A nanobody against a Limnohabitans cystatin domain-containing protein

Target, the cystatin domain-containing protein from Limnohabitans sp. Rim8: MACSPPAPSAPTAPSAPSETSTIQINGPVKTLAGGWTQADSFNEDVQEAARFAVQKQAVLTQSRLIYKDVLSAQTQIIAGLNFQLKVSVTEQDLPRYARVTVWRNLQNQYSLTQWDWTND

Starting nanobody (VHH): QVQLQESGGGLVQPGGSLRLSCAASGDGIILLDVGWYRQAPGHQRELVAVKYAFFGTKYTESVKGRFTISRDNARKMVYLQMNSLKPEDTAVYYCNAKIATYEEGEDWVLDYWGQGTQVTVSS

Backbone model:
């Protein structure tokens, strides 16, 4: 299970418990979280995170980035939602690809925590 | 403690519409999979609609095209828009959600149910 290097505001959030633990107490079944799982690239939450990442990166670098698509997506529950996405964009009319990490905290506020340009 | 509270049920004539709401209470919670189930007297509880976290939505066949599940993550709300209602839609409707919480440095996922809201479709 992968540890997310994620949101600066949650430095001690667990990266992942390796195995789900279930505790049955007078209520719903309780299961530990924290691992990375696959997500549908076309899912609206994934798409929203991707658009945020591209918009945020464009502002931070003052470049003309146009969001195109999400090629793959994973999510992790770690004091919020951590999205790790492969995105395709156009930078100055040329296609480029990036692996990005976006954290949506418990108050539904987004942070772009990683942007790595990739070749495919 | 996290609780789910349904509202919006009532009496409606065939062909009418209702919108059910489900409010999740609690600080620092994340709604994951959300769904609506229903139970008519003498029947088992059955799935109506489920919206999977980060994946698609499924509806039971008898409601496709008439019912729409939706959600508002910021307000921690789940909705069921019910159009073209029929007498066979009469049931108690229950909200269901898998909810992530963050307690004592750990993330937990729990499955919750509401208490139900009555929907009656009658001429």
């Amino acid at each position: 299970m992968a540890c997310s290097p994620p949101a600066p505001s949650a430095p001690t959030a667990p990266s992942a418990p390796s195995e789900t633990s279930t505790i049955q107490i007078n209520g719903p079944v309780k299961t530990l979280a924290g691992g990375w799982t696959q997500a549908d690239s076309f899912n609206e939450d994934v798409q929203e995170a991707a658009r945020f990442a591209v918009q945020k990166q464009a502002v931070l670098t003052q470049s003309r980035l146009i969001y195109k698509d999400v090629l793959s997506a994973q999510t992790q529950i770690i004091a919020g939602l951590n999205f790790q996405l492969k995105v395709s964009v156009t930078e100055q009319d040329l296609p480029r690809y990036a692996r990005v990490t976006v954290w949506r905290n418990l108050q539904n506020q987004y942070s772009l925590t990683q942007w790595d340009w990739t070749n495919d | 403690q996290v609780q789910l509270q349904e509202s919006g049920g009532g009496l409606v004539q065939p062909g009418g519409s209702l919108r059910l709401s489900c409010a999740a209470s609690g600080d620092g919670i994340i709604l994951l999979d959300v769904g609506w189930y229903r139970q008519a007297p003498g029947h088992q509880r059955e799935l109506v609609a489920v919206k999977y976290a980060f994946f698609g939505t499924k509806y039971t066949e008898s409601v496709k095209g008439r019912f729409t599940i939706s959600r508002d993550n910021a307000r921690k709300m789940v909705y069921l828009q019910m159009n073209s209602l029929k007498p066979e839609d009469t049931a108690v409707y229950y909200c269901n959600a898998k909810i992530a919480t963050y307690e004592e440095g750990e993330d937990w996922v729990l499955d919750y149910w509401g208490q139900g809201t009555q929907v009656t479709v009658s001429s």

The nanobody's CDR2 meets the target around Gln38 to Asp45, Thr75, Leu81 and Phe83. CDR3 follows the target loop from Pro28 to Ala33, and both CDR1 and CDR3 reach a hydrophobic patch formed by target Ile77 to Leu81 and Leu106.

All structures and binding outcomes here are computed predictions, not measurements. Numbering is sequential along each chain rather than by an antibody scheme. Each step makes one substitution in the parent, the best binder so far.

1. Introducing Leu32Ser in CDR1 is predicted to lower binding to the target. The binder's leucine rests against target Ile77, and with serine the nanobody cannot be placed reliably. A small polar side chain probably covers this hydrophobic spot poorly.

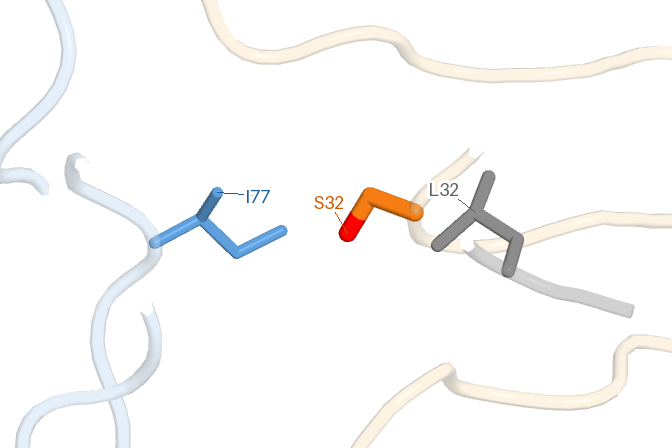
Leu32Ser beside target Ile77, with the old side chain gray, the new one orange and target residues blue. These views use one predicted model apiece and draw its polar contacts as dashes; some don't hold up in repeat predictions, and the text doesn't count them.

2. Predicted binding after Leu110Pro in CDR3 is weaker. Leucine touches target Pro28 and Lys30, while the variant's placement is uncertain. Proline restricts the backbone and may disturb the neighbouring main-chain hydrogen bond from binder Val109 to target Thr31.

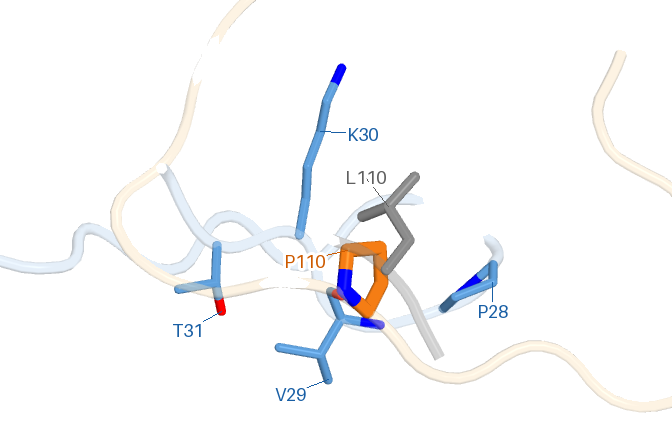
Leu110Pro laid onto the parent's pose, with target Pro28 to Thr31.

3. Ile30Ser in CDR1 is expected to give a poorer binder than the parent. Isoleucine sits against target Gly80, Leu81 and Leu106, and the serine variant yields no dependable complex. Lost nonpolar contact is the likely cost.

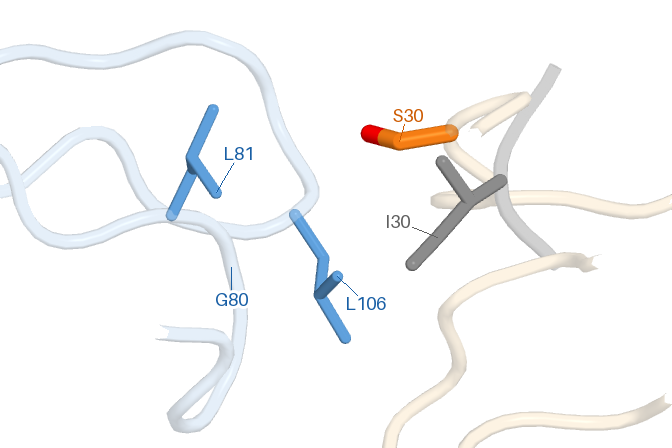
Ile30Ser with target Gly80, Leu81 and Leu106.

4. Introducing Asp107Tyr in CDR3 lowers predicted binding. Aspartate pairs its backbone with that of target Ala33, contacts Ile77 and Ile78, and hydrogen-bonds to the backbone of Ala79. The variant has no trustworthy pose, perhaps because a large ring cannot fit this arrangement.

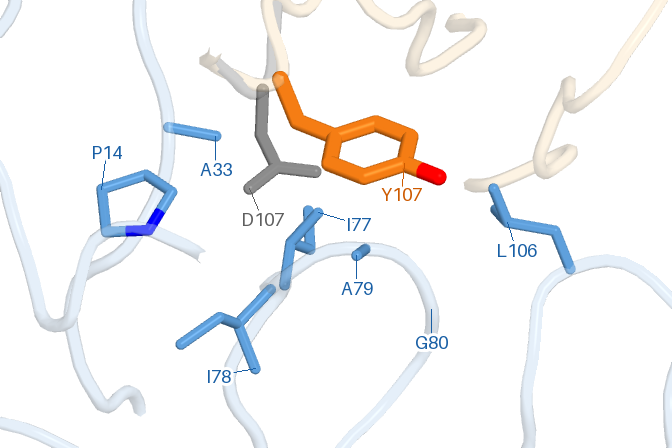
Asp107Tyr laid onto the parent's pose, near target Ala33 and Ile77 to Gly80.

5. Computed binding after Glu103Asp in CDR3 is about the same. Both acids form a salt bridge with target Lys30, which suggests that the pairing tolerates a shorter side chain. The parent keeps glutamate.

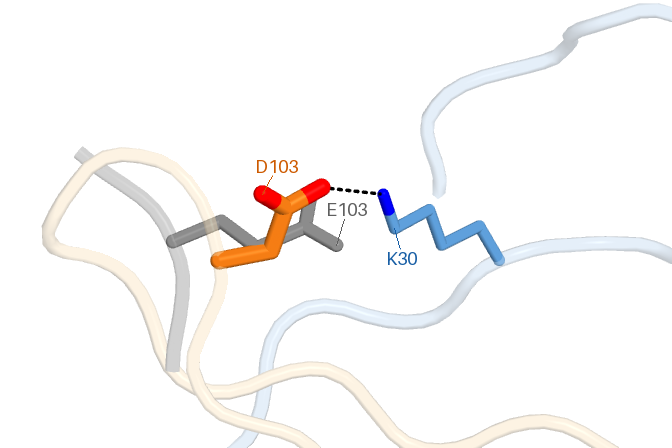
Glu103Asp with target Lys30.

6. Asp107Val is modelled as a poorer binder than the parent. Where aspartate engages target Ala33 and Ile77 to Ala79, valine leaves the docking unresolved. Since valine is compact, bulk alone cannot explain both results here; the missing carboxylate is a plausible common cause.

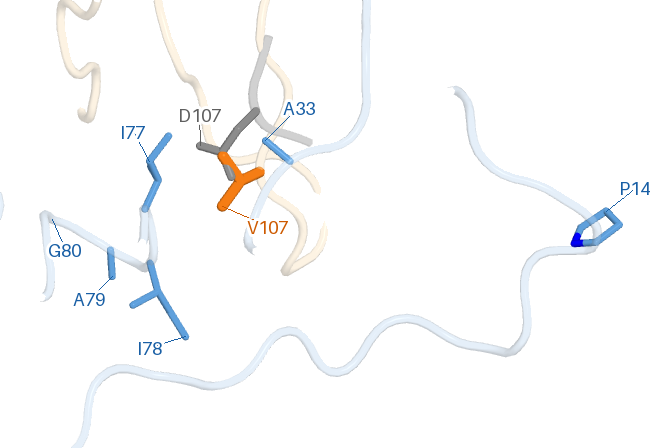
Asp107Val near target Ala33 and Ile77 to Gly80.

7. Introducing Phe55Pro in CDR2 is expected to lower binding. Phenylalanine lies along target Gln38, Ala39 and Asp40, and no reliable arrangement emerges with proline. Removing the aromatic ring, constraining the loop, or both may be responsible.

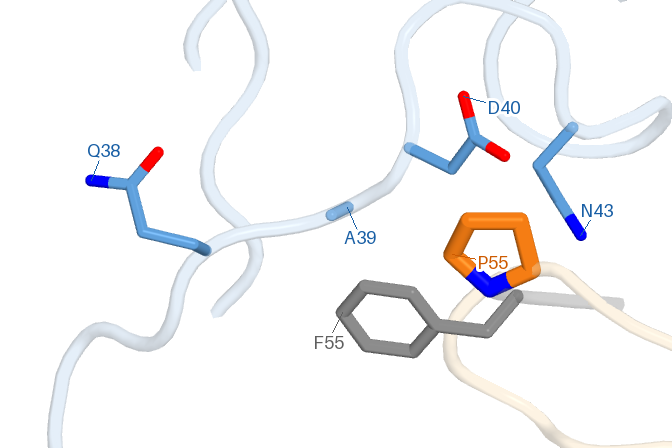
Phe55Pro laid onto the parent's pose, with target Gln38 to Asp40 and Asn43.

8. Predicted binding after Phe54Tyr in CDR2 is weaker. Phenylalanine nestles among target Ala39, Asp45, Thr75, Leu81 and Phe83, with a main-chain hydrogen bond to Asp40. The variant's position is uncertain, but this partly hydrophobic pocket may not accommodate an added hydroxyl.

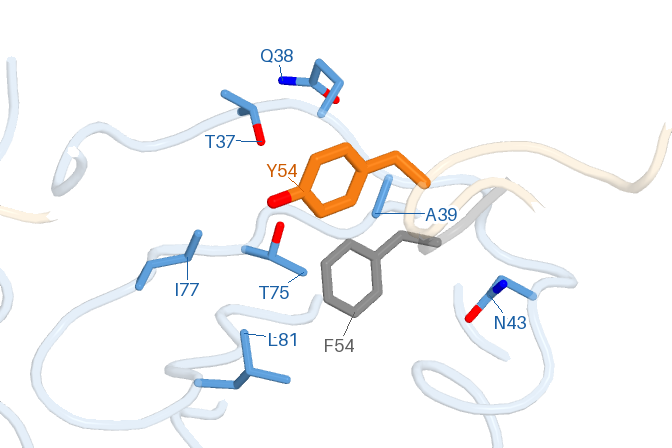
Phe54Tyr laid onto the parent's pose, near target Ala39, Thr75 and Leu81.

9. Gly105Ala in CDR3 is predicted to be on par with the parent. Neither residue touches the target consistently, so the extra methyl seems to matter little, although the pose moves. The starting design remains the parent.

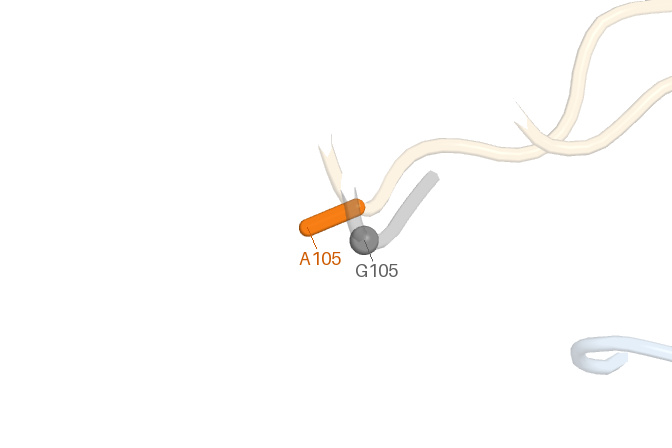
Gly105Ala with the old binder laid onto the new pose and no target residue near enough to draw.

10. Introducing Tyr102Arg in CDR3 raises predicted binding. Tyrosine contacts target Ala79 and Leu106; arginine keeps only Ala79, and the nanobody repositions. No new salt bridge appears, and the contacts do not explain the gain. Arg102 is carried forward.

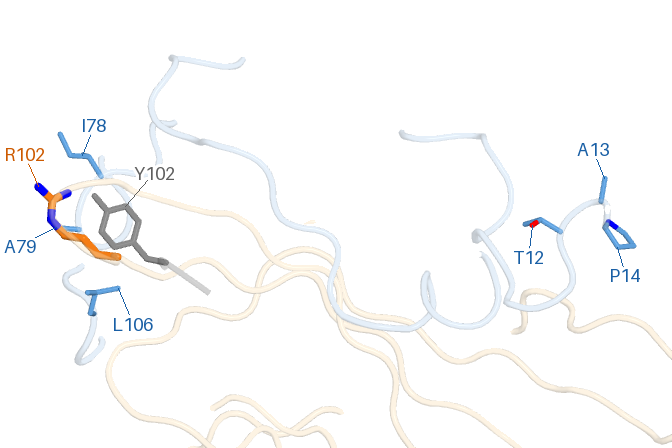
Tyr102Arg near target Ile78, Ala79 and Leu106.

11. Modelled binding after Asp111Trp in CDR3 is weaker. In the new parent, aspartate touches target Val29 and shares a backbone hydrogen bond with it. The tryptophan variant cannot be docked with confidence, possibly because of its bulk or the lost charge.

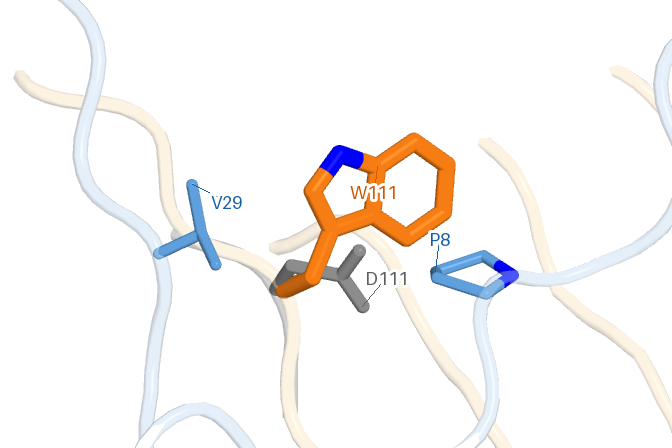
Asp111Trp laid onto the parent's pose, with target Pro8 and Val29.

12. Phe55His is predicted to make a better binder than the parent. Phenylalanine here contacts target Ala39 and Asp40 and has a backbone hydrogen bond to Asn43. Histidine retains the Asp40 and Asn43 interactions and adds hydrogen bonds to Asp40 and the Gln38 backbone. A ring that can hydrogen-bond appears to suit this polar edge, and His55 joins Arg102 in the parent.

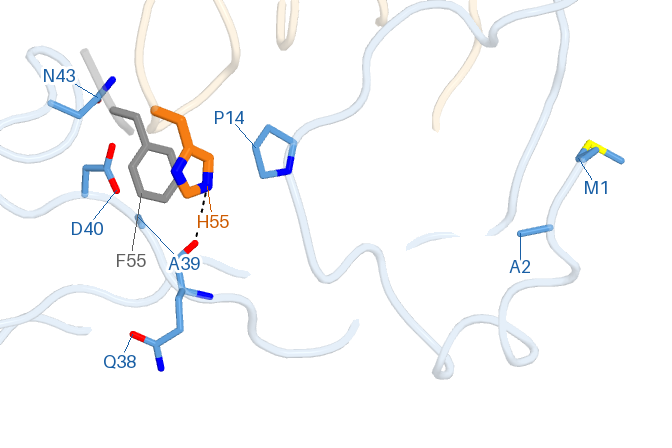
Phe55His near target Gln38, Ala39, Asp40 and Asn43.

13. Introducing Leu110Trp lowers computed binding. Leucine contacts target Pro28 and Lys30, whereas tryptophan lies against Asn26, Gly27 and Pro28 in an altered pose. The new surface apparently does not compensate for leaving Lys30 or for moving the binder.

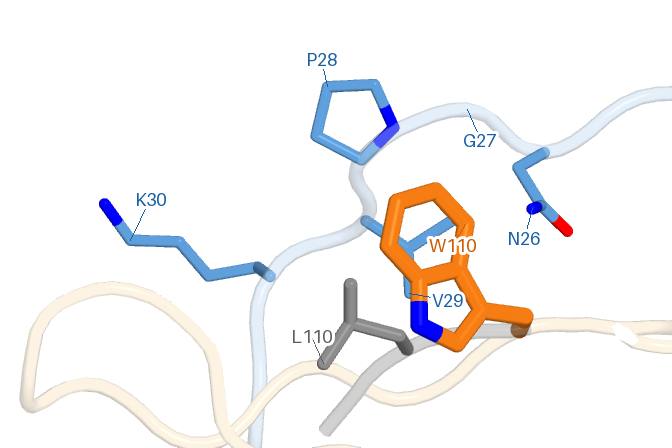
Leu110Trp with target Asn26 to Lys30.

14. Predicted binding after Leu32Phe is far weaker. Leucine's contact with target Ile77 gives way to a complex with no well-defined geometry. Taken with the serine result, this suggests that the position needs leucine's size and shape as well as its hydrophobicity.

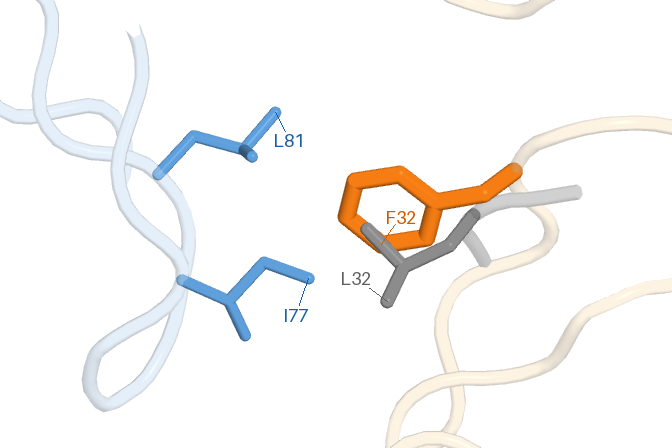
Leu32Phe with target Ile77 and Leu81.

15. Phe54Tyr, now alongside His55 and Arg102, is again expected to give a poorer binder than the parent. Tyrosine keeps target Ala39, Thr75 and the Asp40 backbone bond and gains Thr37, but loses Asp45, Leu81 and Phe83. As the pose changes, binder Ala53 gains a backbone hydrogen bond to target Asn43, binder His55 loses its bond to target Gln38, and binder Arg71 approaches the like-charged target Arg104. The hydroxyl seems to displace the ring from its pocket.

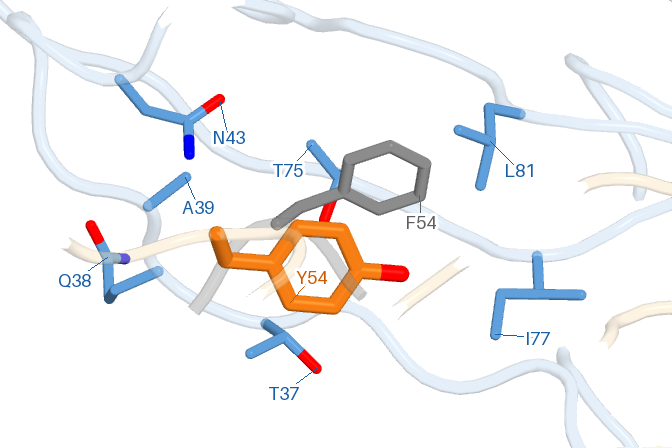
Phe54Tyr near target Thr37, Ala39, Thr75 and Leu81.

16. Introducing Ile30Phe is predicted to lower binding. The ring keeps isoleucine's contacts with target Leu81 and Leu106 and adds Ile77 and Gly80. However, the nanobody moves, and binder Phe54 loses target Phe83. The local gain may come at the expense of the CDR2 fit.

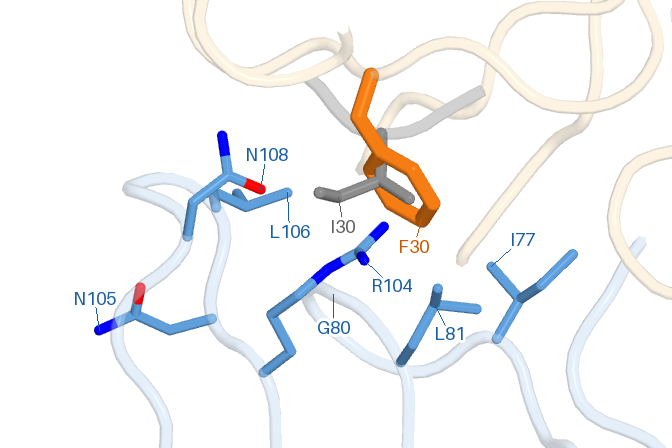
Ile30Phe near target Ile77, Gly80, Leu81 and Leu106.

17. Predicted binding after Leu110Asp is stronger. Aspartate stays against target Lys30 but gives up Pro28, the pose adjusts, and binder Asp111 loses its backbone bond to target Val29. An acid near lysine may be electrostatically favorable, though no salt bridge is modelled and the contacts alone do not explain the gain. Asp110 is kept.

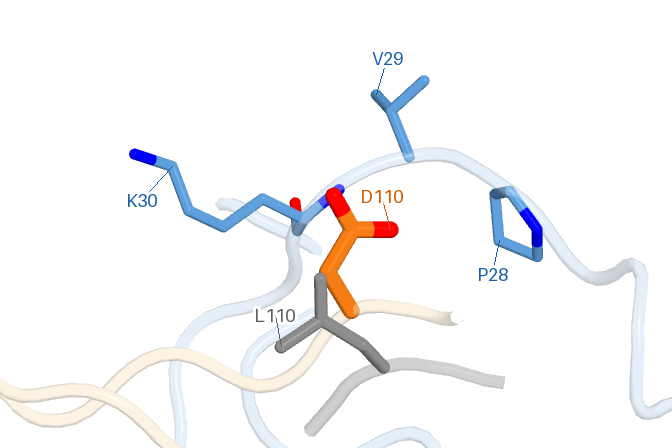
Leu110Asp with target Pro28, Val29 and Lys30.

The best design overall carries Phe55His, Tyr102Arg and Leu110Asp: QVQLQESGGGLVQPGGSLRLSCAASGDGIILLDVGWYRQAPGHQRELVAVKYAFHGTKYTESVKGRFTISRDNARKMVYLQMNSLKPEDTAVYYCNAKIATREEGEDWVDDYWGQGTQVTVSS

It is predicted to bind far better than the starting nanobody, with moderate confidence in the modelled interface.

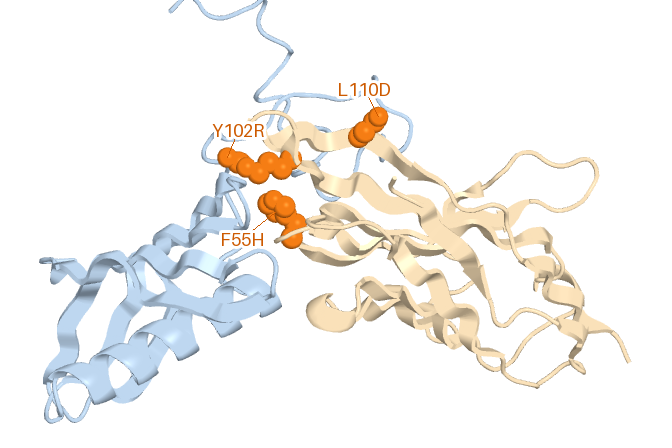
The whole final complex, with the target pale blue, the binder pale orange and side chains that differ from the start as orange spheres.

The predictions favor closely fitted nonpolar side chains on the target's hydrophobic surface: binder Phe54 in the pocket by target Leu81 and Phe83, binder Leu32 on target Ile77, and binder Ile30 against target Leu81 and Leu106. They disfavor tyrosine at 54 and both serine and phenylalanine at 30 and 32, especially phenylalanine at 32.

Around that core, they favor polar residues. Binder position 55 does best with a ring that can hydrogen-bond to target Gln38 and Asp40, and position 107 with an aspartate that reaches the backbone of target Ala79. Near target Lys30, either acid serves at binder position 103, and aspartate is preferred at 110. Arginine is favored over tyrosine at 102, for reasons that remain unclear.

Main-chain hydrogen bonds from binder positions 54, 107 and 109 to target Asp40, Ala33 and Thr31, respectively, appear in both the starting and final models and are probably worth preserving. The predictions argue against proline at 55 or 110, tryptophan at 110 or 111, and tyrosine or valine at 107.